# Interface mutations in a minibinder against a sulfite oxidase-like oxidoreductase

Target, a sulfite oxidase-like oxidoreductase from Halorubraceae: MDGVVFDGDDPNELRDAPTSFVIGSGGERRAVDAATCADGSTITCEYTIRCATGERTTASWTGIPVTDLLNIVDAPAETTHFRVESDDGYAICVPVADALDGVIAFERDGEQLRETRPYALRFLAGDIDGERLVKGIHRVDLLSLPADADPDRYETVTLDNPEYE

Starting minibinder, 85 residues: SEEEGVRRLKDFAYSYYKLGTPEGKAASKVMLKLFKRYPKILAKNVDEFMKEFGKLAEKYLKGEISLVEFVKLAVNKINELKANN

Computed backbone of the complex, before any changes:
Amino acid sequence: MDGVVFDGDDPNELRDAPTSFVIGSGGERRAVDAATCADGSTITCEYTIRCATGERTTASWTGIPVTDLLNIVDAPAETTHFRVESDDGYAICVPVADALDGVIAFERDGEQLRETRPYALRFLAGDIDGERLVKGIHRVDLLSLPADADPDRYETVTLDNPEYE
Amino acid sequence: SEEEGVRRLKDFAYSYYKLGTPEGKAASKVMLKLFKRYPKILAKNVDEFMKEFGKLAEKYLKGEISLVEFVKLAVNKINELKANN
């Protein structure tokens, strides 16, 4: 133990599963393991990601489809937005309609992200620019926003520096 | 055949995409994602799927149910179809 406080009684530390994240709405939260939570199969989808440089990269991503996730957690009917937050604090907030073709992925091209990347989970969707496709997901919020709400107010940016990419 | 059923389901979903509205495109996306997720059950139940999902899509297009409600009801209907096998 490198000085890390052990926060559970479970000697095998199952709550630290690398593909787990927390999802909820309002005050209700639950832990979900993207690799095992679907009763059935995960899905593998090809996505072509546009990088900030304009370069396009196509890969196959395996994970839980957003449509299955919404049913598994019994998402509230009035949910309008899908907010995805990284463990480094980066967060985006998109209309649910823009997330419907999405996955929360734990594999890329048949290799687990946790074994090949500095993150275990990534959000993928076809209509969202690559710099917004959140890496290192630890939390998803299901928001019910008024029609005149600005979703940008639910995204997280640093106050100490200019906006970064 | 299963191949014919899949084609009919895709054409059905695409008819909502062709409406050209954001709601029509969203309904089409929901249907296509569910076809990929549950291909055997939906291919065996093409007529029932088109009937029931059409009712749900029309309610969504009219604003009677939300998009999330549409998704949840659609998945629940698939689970009912699975239970009848």
């Amino acid at each position: 133990m490198d000085g890390v406080v052990f926060d559970g009684d479970d000697p095998n530390e199952l709550r630290d599963a690398p593909t787990s994240f927390v999802i909820g709405s309002g005050g209700e939260r639950r832990a979900v393991d993207a690799a095992t939570c679907a009763d059935g199969s995960t899905i593998t989808c090809e996505y072509t990601i546009r990088c900030a440089t304009g370069e396009r990269t196509t890969a196959s991503w395996t994970g839980i489809p957003v449509t299955d996730l919404l049913n598994i957690v019994d998402a509230p009917a009035e949910t309008t937005h899908f907010r995805v937050e990284s463990d480094d604090g980066y967060a985006i907030c998109v209309p649910v309609a823009d997330a419907l073709d999405g996955v929360i992925a734990f594999e890329r091209d048949g290799e687990q992200l946790r074994e090949t990347r500095p993150y275990a989970l990534r959000f993928l969707a076809g209509d969202i620019d690559g710099e917004r496709l959140v890496k290192g997901i630890h939390r998803v919020d299901l928001l019910s926003l008024p029609a005149d709400a600005d979703p940008d107010r639910y995204e997280t940016v640093t106050l100490d520096n200019p906006e970064y990419e | 055949s299963e191949e014919e059923g899949v084609r009919r389901l895709k054409d059905f979903a695409y008819s909502y995409y062709k409406l050209g509205t954001p709601e029509g495109k969203a309904a089409s996306k929901v249907m296509l994602k569910l076809f990929k997720r549950y291909p055997k059950i939906l291919a065996k139940n093409v007529d029932e799927f088109m009937k029931e999902f059409g009712k749900l899509a029309e309610k969504y297009l009219k604003g009677e149910i939300s998009l999330v409600e549409f998704v949840k009801l659609a998945v629940n209907k698939i689970n009912e179809l699975k239970a009848n096998n």

The site combines nonpolar surface with acidic side chains and exposed backbone. Binder helix 5 lies against target A75, A77, T79, V96, A97 and L100, and also meets target T67, N71 and D74. Binder helix 2 reaches target S41, D68 and D101. All structures, gains, losses and neutral effects described here are computed, not measured.

Each variant is built on and compared with the working design, the best sequence up to that point. Mutations always refer to the binder.

## 1. R37K/L67Y

Binder R37 forms a salt bridge with target D68 and a hydrogen bond to the target S41 backbone, while binder L67 rests against target A97 and L100. The pair is predicted to be severely damaging. No reliable bound arrangement emerges. Lysine may fail to reproduce arginine's hydrogen bonding, or tyrosine may fit poorly in leucine's place, but the two effects cannot be separated.

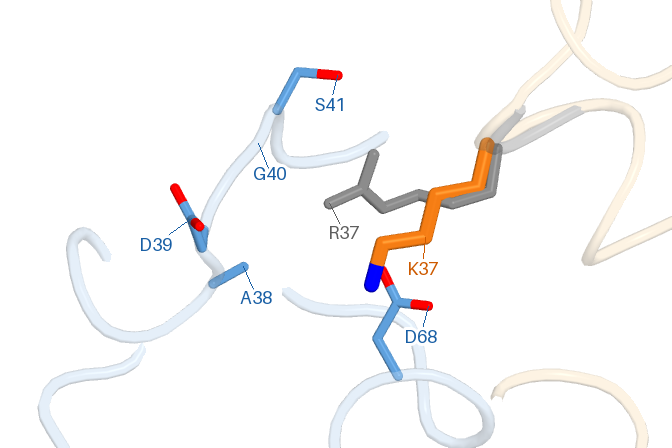
R37K overlaid on the earlier pose near target S41 and D68, with the old side chain gray, the new one orange and target residues blue. Here and below, any dashes link polar atoms that lie close in one sampled model; the text goes by what most predictions agree on, which may be fewer bonds.

## 2. V68H

Binder V68 sits among target A75, T79 and V96. With histidine here, the predicted effect is strongly negative, and the binder cannot be placed with confidence. This largely nonpolar patch probably offers the imidazole nitrogens too little in return for the water they would shed.

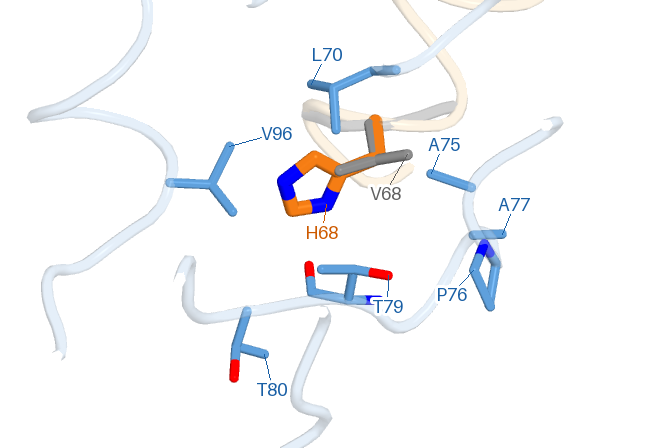
V68H overlaid on the earlier pose, with target L70, A75, T79 and V96.

## 3. V68Q

Glutamine replaces the same valine beside target A75, T79 and V96. It is predicted to be highly damaging, and the complex is too uncertain to assign contacts. That a flexible amide fares as badly as a rigid ring suggests that polarity matters more than shape.

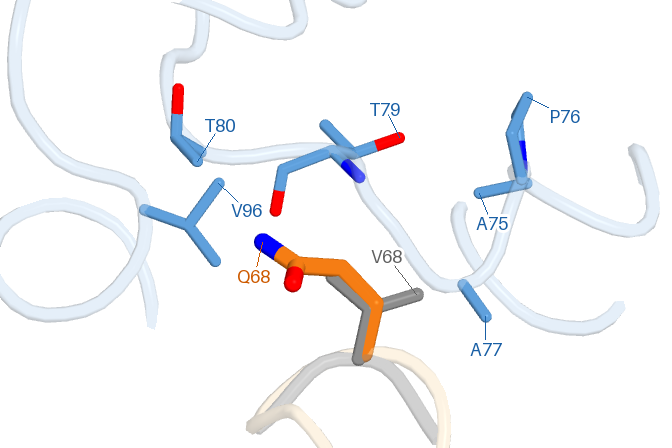
V68Q superimposed on the earlier pose, among target A75, A77, T79 and V96.

## 4. K72S

Binder K72 lies along target N71, pairs with target D74 and donates a hydrogen bond to the target A75 backbone. Serine is predicted to be tolerated, with no clear change, and is not carried forward.

Binder S72 hydrogen-bonds to target N71, while binder K29 and K33 gain contact with target A97 and L100, respectively. These additions may offset the lost lysine interactions.

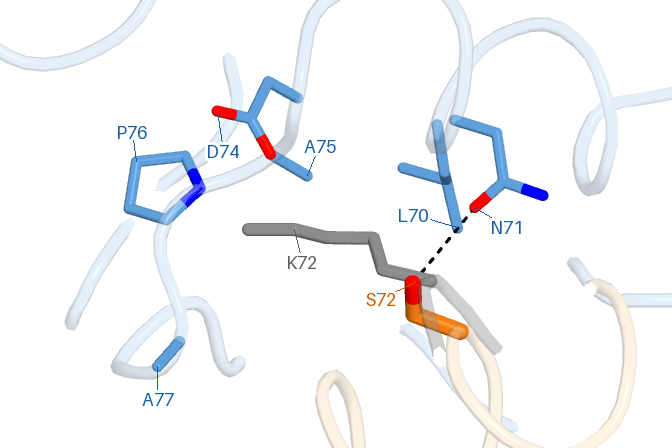
K72S beside target N71, D74 and A75.

## 5. L67S

Binder L67, which covers target A97 and L100, becomes serine. The predicted effect is negative. The new side chain only grazes target V96, so the likely cost is the hydrophobic packing that a small hydroxyl-bearing residue cannot supply.

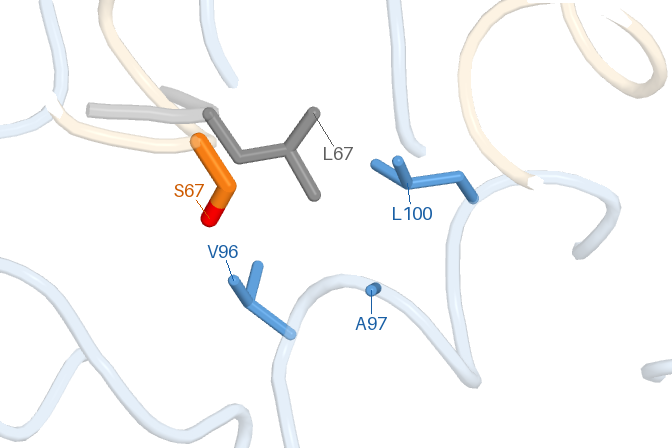
L67S with target V96, A97 and L100.

## 6. R37E/L67H

This variant replaces the arginine that engages target S41 and D68 and the leucine that meets target A97 and L100. It is predicted to be very damaging and yields no dependable pose. Glutamate could be repelled by target D68, and histidine is a more polar cover for a hydrophobic surface; either or both may be responsible.

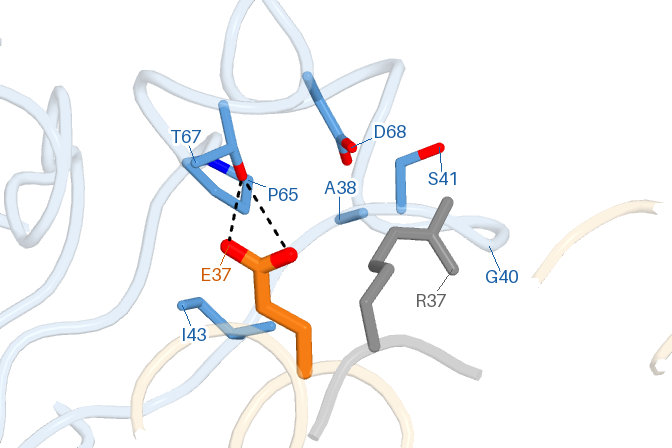
R37E near target S41, I43, T67 and D68.

## 7. V71Y

Binder V71 is in contact with target T67. Tyrosine has a large negative predicted effect, leaving the binder's placement unresolved. A plausible reading is that the aromatic ring needs more room than is available where helix 5 approaches the target.

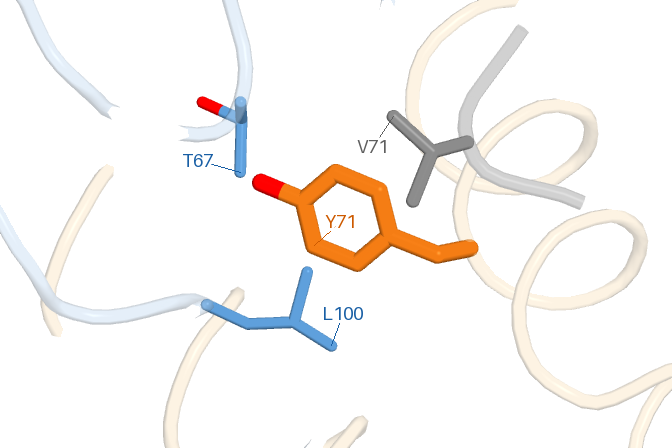
V71Y with target T67 and L100.

## 8. N76D

Binder N76 makes only marginal contact with target N71. The change to aspartate is predicted to be neutral, and the working design stays as it is. Contact remains just as faint, suggesting that the position is too peripheral for the added charge to matter.

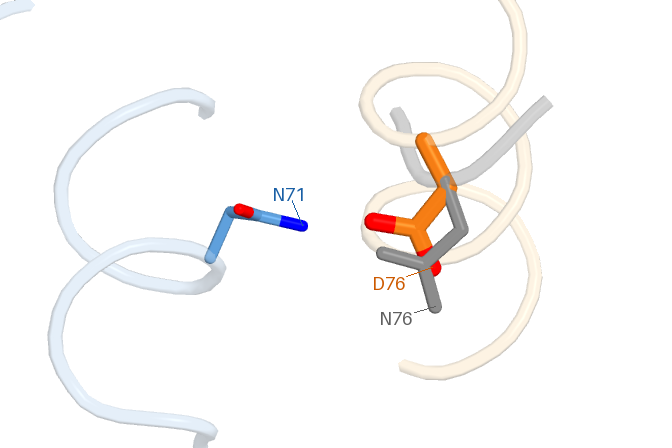
N76D next to target N71.

## 9. V68N

Asparagine takes the place of the valine that nestles against target A75, T79 and V96. The predicted effect is sharply negative, with no trustworthy model of the complex. Because the two side chains are similar in size, the result points to a need for nonpolar character.

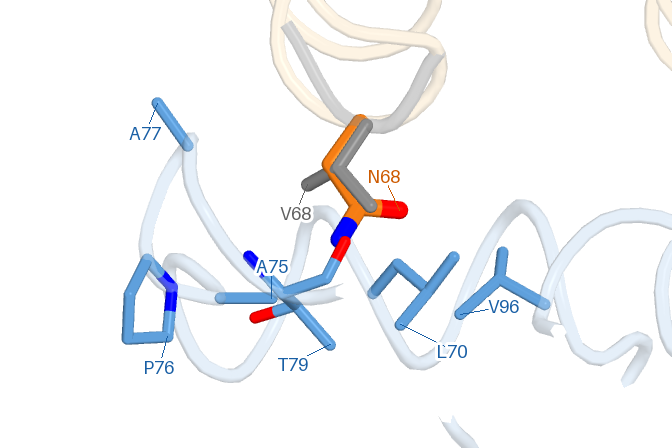
V68N laid over the earlier pose, with target L70, A75, T79 and V96.

## 10. K36H

Binder K36, on helix 2, has no persistent contact with the target. Histidine is predicted to be advantageous, and K36H enters the working design.

The ring brushes target I43, T44 and C45, and the backbone of binder K72 gains a hydrogen bond to target N71. A compact ring may settle beside this stretch more readily than a mobile lysine, although such light contacts explain the gain only in part.

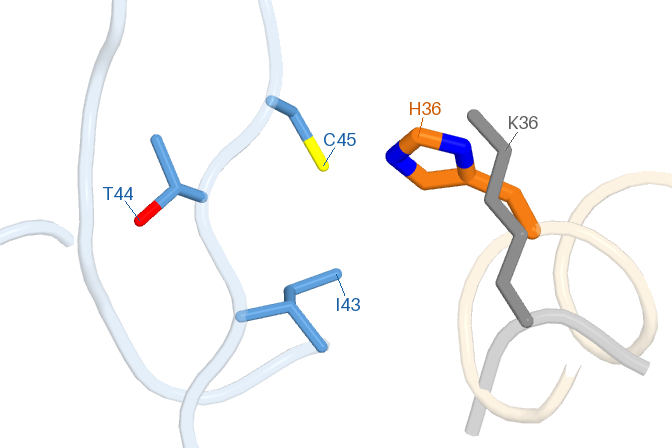
K36H alongside target I43, T44 and C45.

## 11. Y38H/K72Y

Binder Y38, in a loop, hydrogen-bonds to target D68. Binder K72 touches target L70, forms a salt bridge with target D74, and makes hydrogen bonds with target N71 and A75. Together the mutations are predicted to be damaging.

Binder H38 scarcely reaches target D68, and binder Y72 simply leans on target N71. New contacts appear elsewhere, including a hydrogen bond from binder H36 to the target T44 backbone, but apparently do not make up for weakening two polar attachments at once. Neither mutation can be blamed individually.

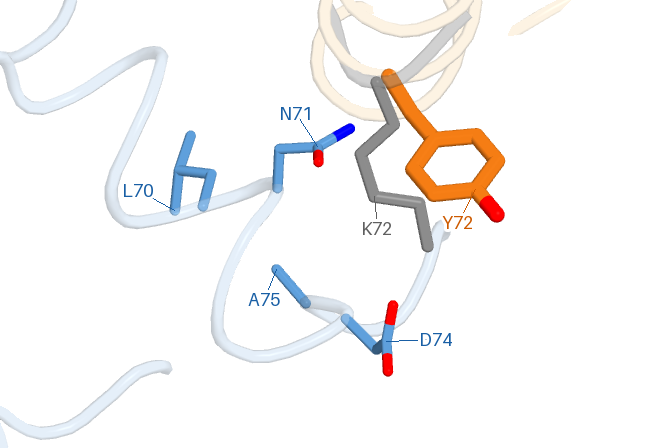
K72Y with target L70, N71, D74 and A75.

## 12. L34T/V71N

Binder L34 lightly touches target T67, and binder V71 sits against target T67 and L100. For this pair the predicted effect is negative.

Binder T34 makes no lasting contact. Binder N71 stays against target T67 and hydrogen-bonds to its backbone and to target N71, but no longer meets target L100. Binder K33 packs more widely, while binder Y38 and K72 lose hydrogen bonds. The new polar contacts may not repay those losses, though the threonine could also disturb helix 2.

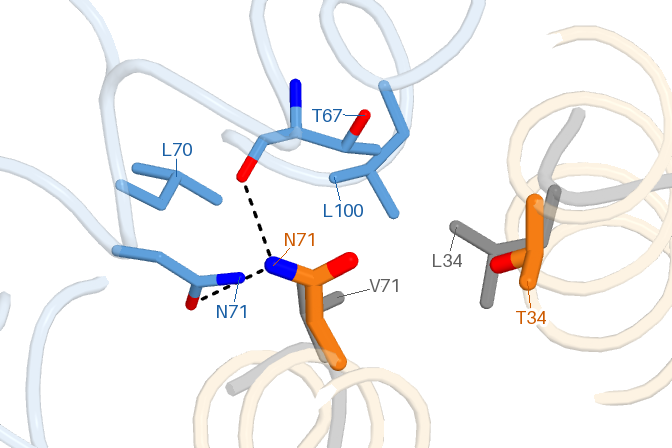
V71N and L34T near target T67, L70, N71 and L100.

## 13. V68S

Serine replaces binder V68, which still contacts target A75, T79 and V96. The mutation is predicted to be severely damaging, and no convincing pose remains. Being both smaller and polar, serine probably leaves the patch poorly covered.

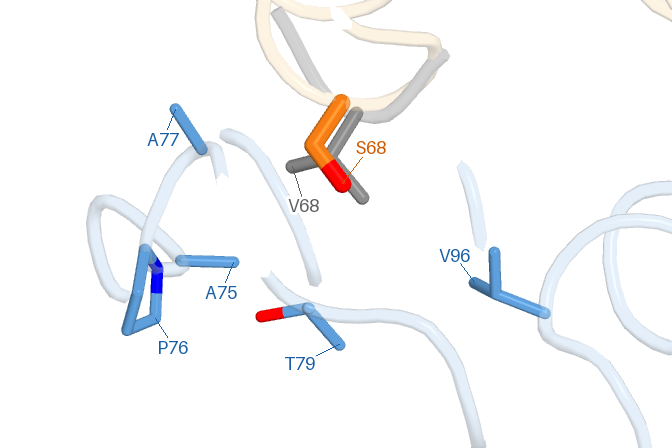
V68S overlaid on the earlier pose, beside target A75, A77, T79 and V96.

## 14. S66T

Binder S66, in the loop leading into helix 5, hydrogen-bonds to the target A77 backbone. Threonine has a positive predicted effect and joins K36H in the working design.

The hydrogen bond persists, and the side chain now also packs against target A77, as does binder V68. Binder K33 gains contact with target T67, and binder H36 bonds to the target T44 backbone. The likely benefit is an extra methyl group for packing without loss of the hydroxyl.

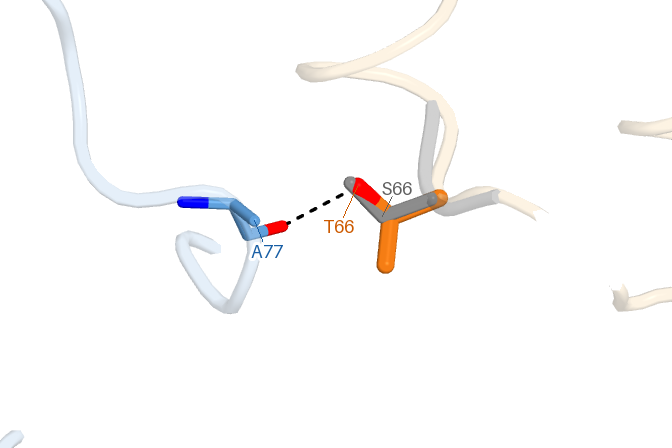
S66T beside target A77.

## 15. F35T/V68M

Binder F35 has no consistent target contact, whereas binder V68 touches target A75, A77, T79 and V96. The combination is predicted to be strongly advantageous, and both mutations are kept.

Binder M68 retains all of valine's partners and extends to target L70, while binder T35 remains out of steady contact. The binder also shifts on the target. Its K29 exchanges a salt bridge with target D127 for one with target D98 and meets target A97, and its V30 reaches target L100. Binder K33 gives up contact with target T67 and a hydrogen bond to the target D101 backbone.

A longer, flexible, nonpolar side chain plausibly fills the patch better. However, F35T may contribute to the shift, and neither mutation is tested alone.

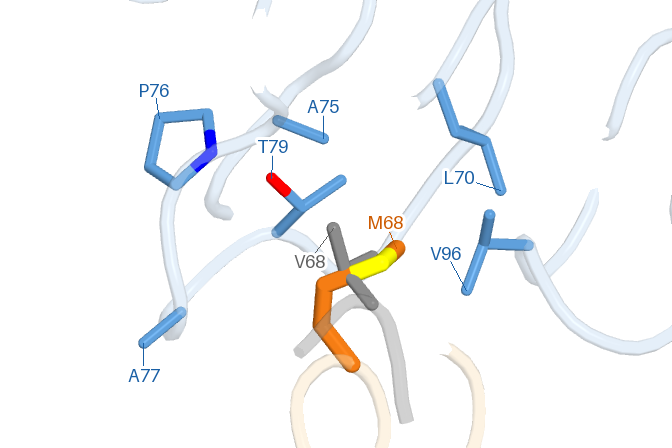
V68M among target L70, A75, A77, T79 and V96.

## Final design and target preferences

The best design carries F35T/K36H/S66T/V68M. It is predicted to be far better than the start, with a confidently modelled interface.

Final sequence: SEEEGVRRLKDFAYSYYKLGTPEGKAASKVMLKLTHRYPKILAKNVDEFMKEFGKLAEKYLKGEITLMEFVKLAVNKINELKANN

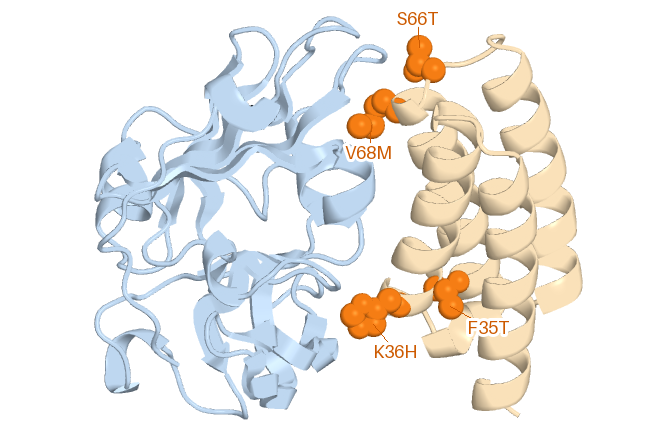
The final complex, with the target pale blue, the binder pale orange and the side chains that differ from the start as orange spheres.

The predictions favor a nonpolar residue at binder position 68, facing target L70, A75, A77, T79 and V96. Methionine, introduced alongside F35T, fares best, while histidine, glutamine, asparagine and serine are strongly disfavored. Nearby, they favor threonine at binder position 66, which both packs and hydrogen-bonds at target A77. Valine remains preferred at binder position 71, against target L100. Leucine outperforms serine at binder position 67 in the starting pose, although it is not among the final contacts.

On binder helix 2, the predictions favor histidine over lysine at position 36, where it ultimately meets target C45, Y47 and D101 and the target E46 backbone. Binder K29, K33 and K72 complement the acidic target residues D98, D101 and D74, respectively, though serine is tolerated at position 72. Binder R37 and Y38 both end up hydrogen-bonded to target T67; keeping them is prudent, but each is altered only in paired mutations.

The changes to avoid, by these predictions, are polar side chains at the binder's hydrophobic contacts and a bulky aromatic residue at its position 71.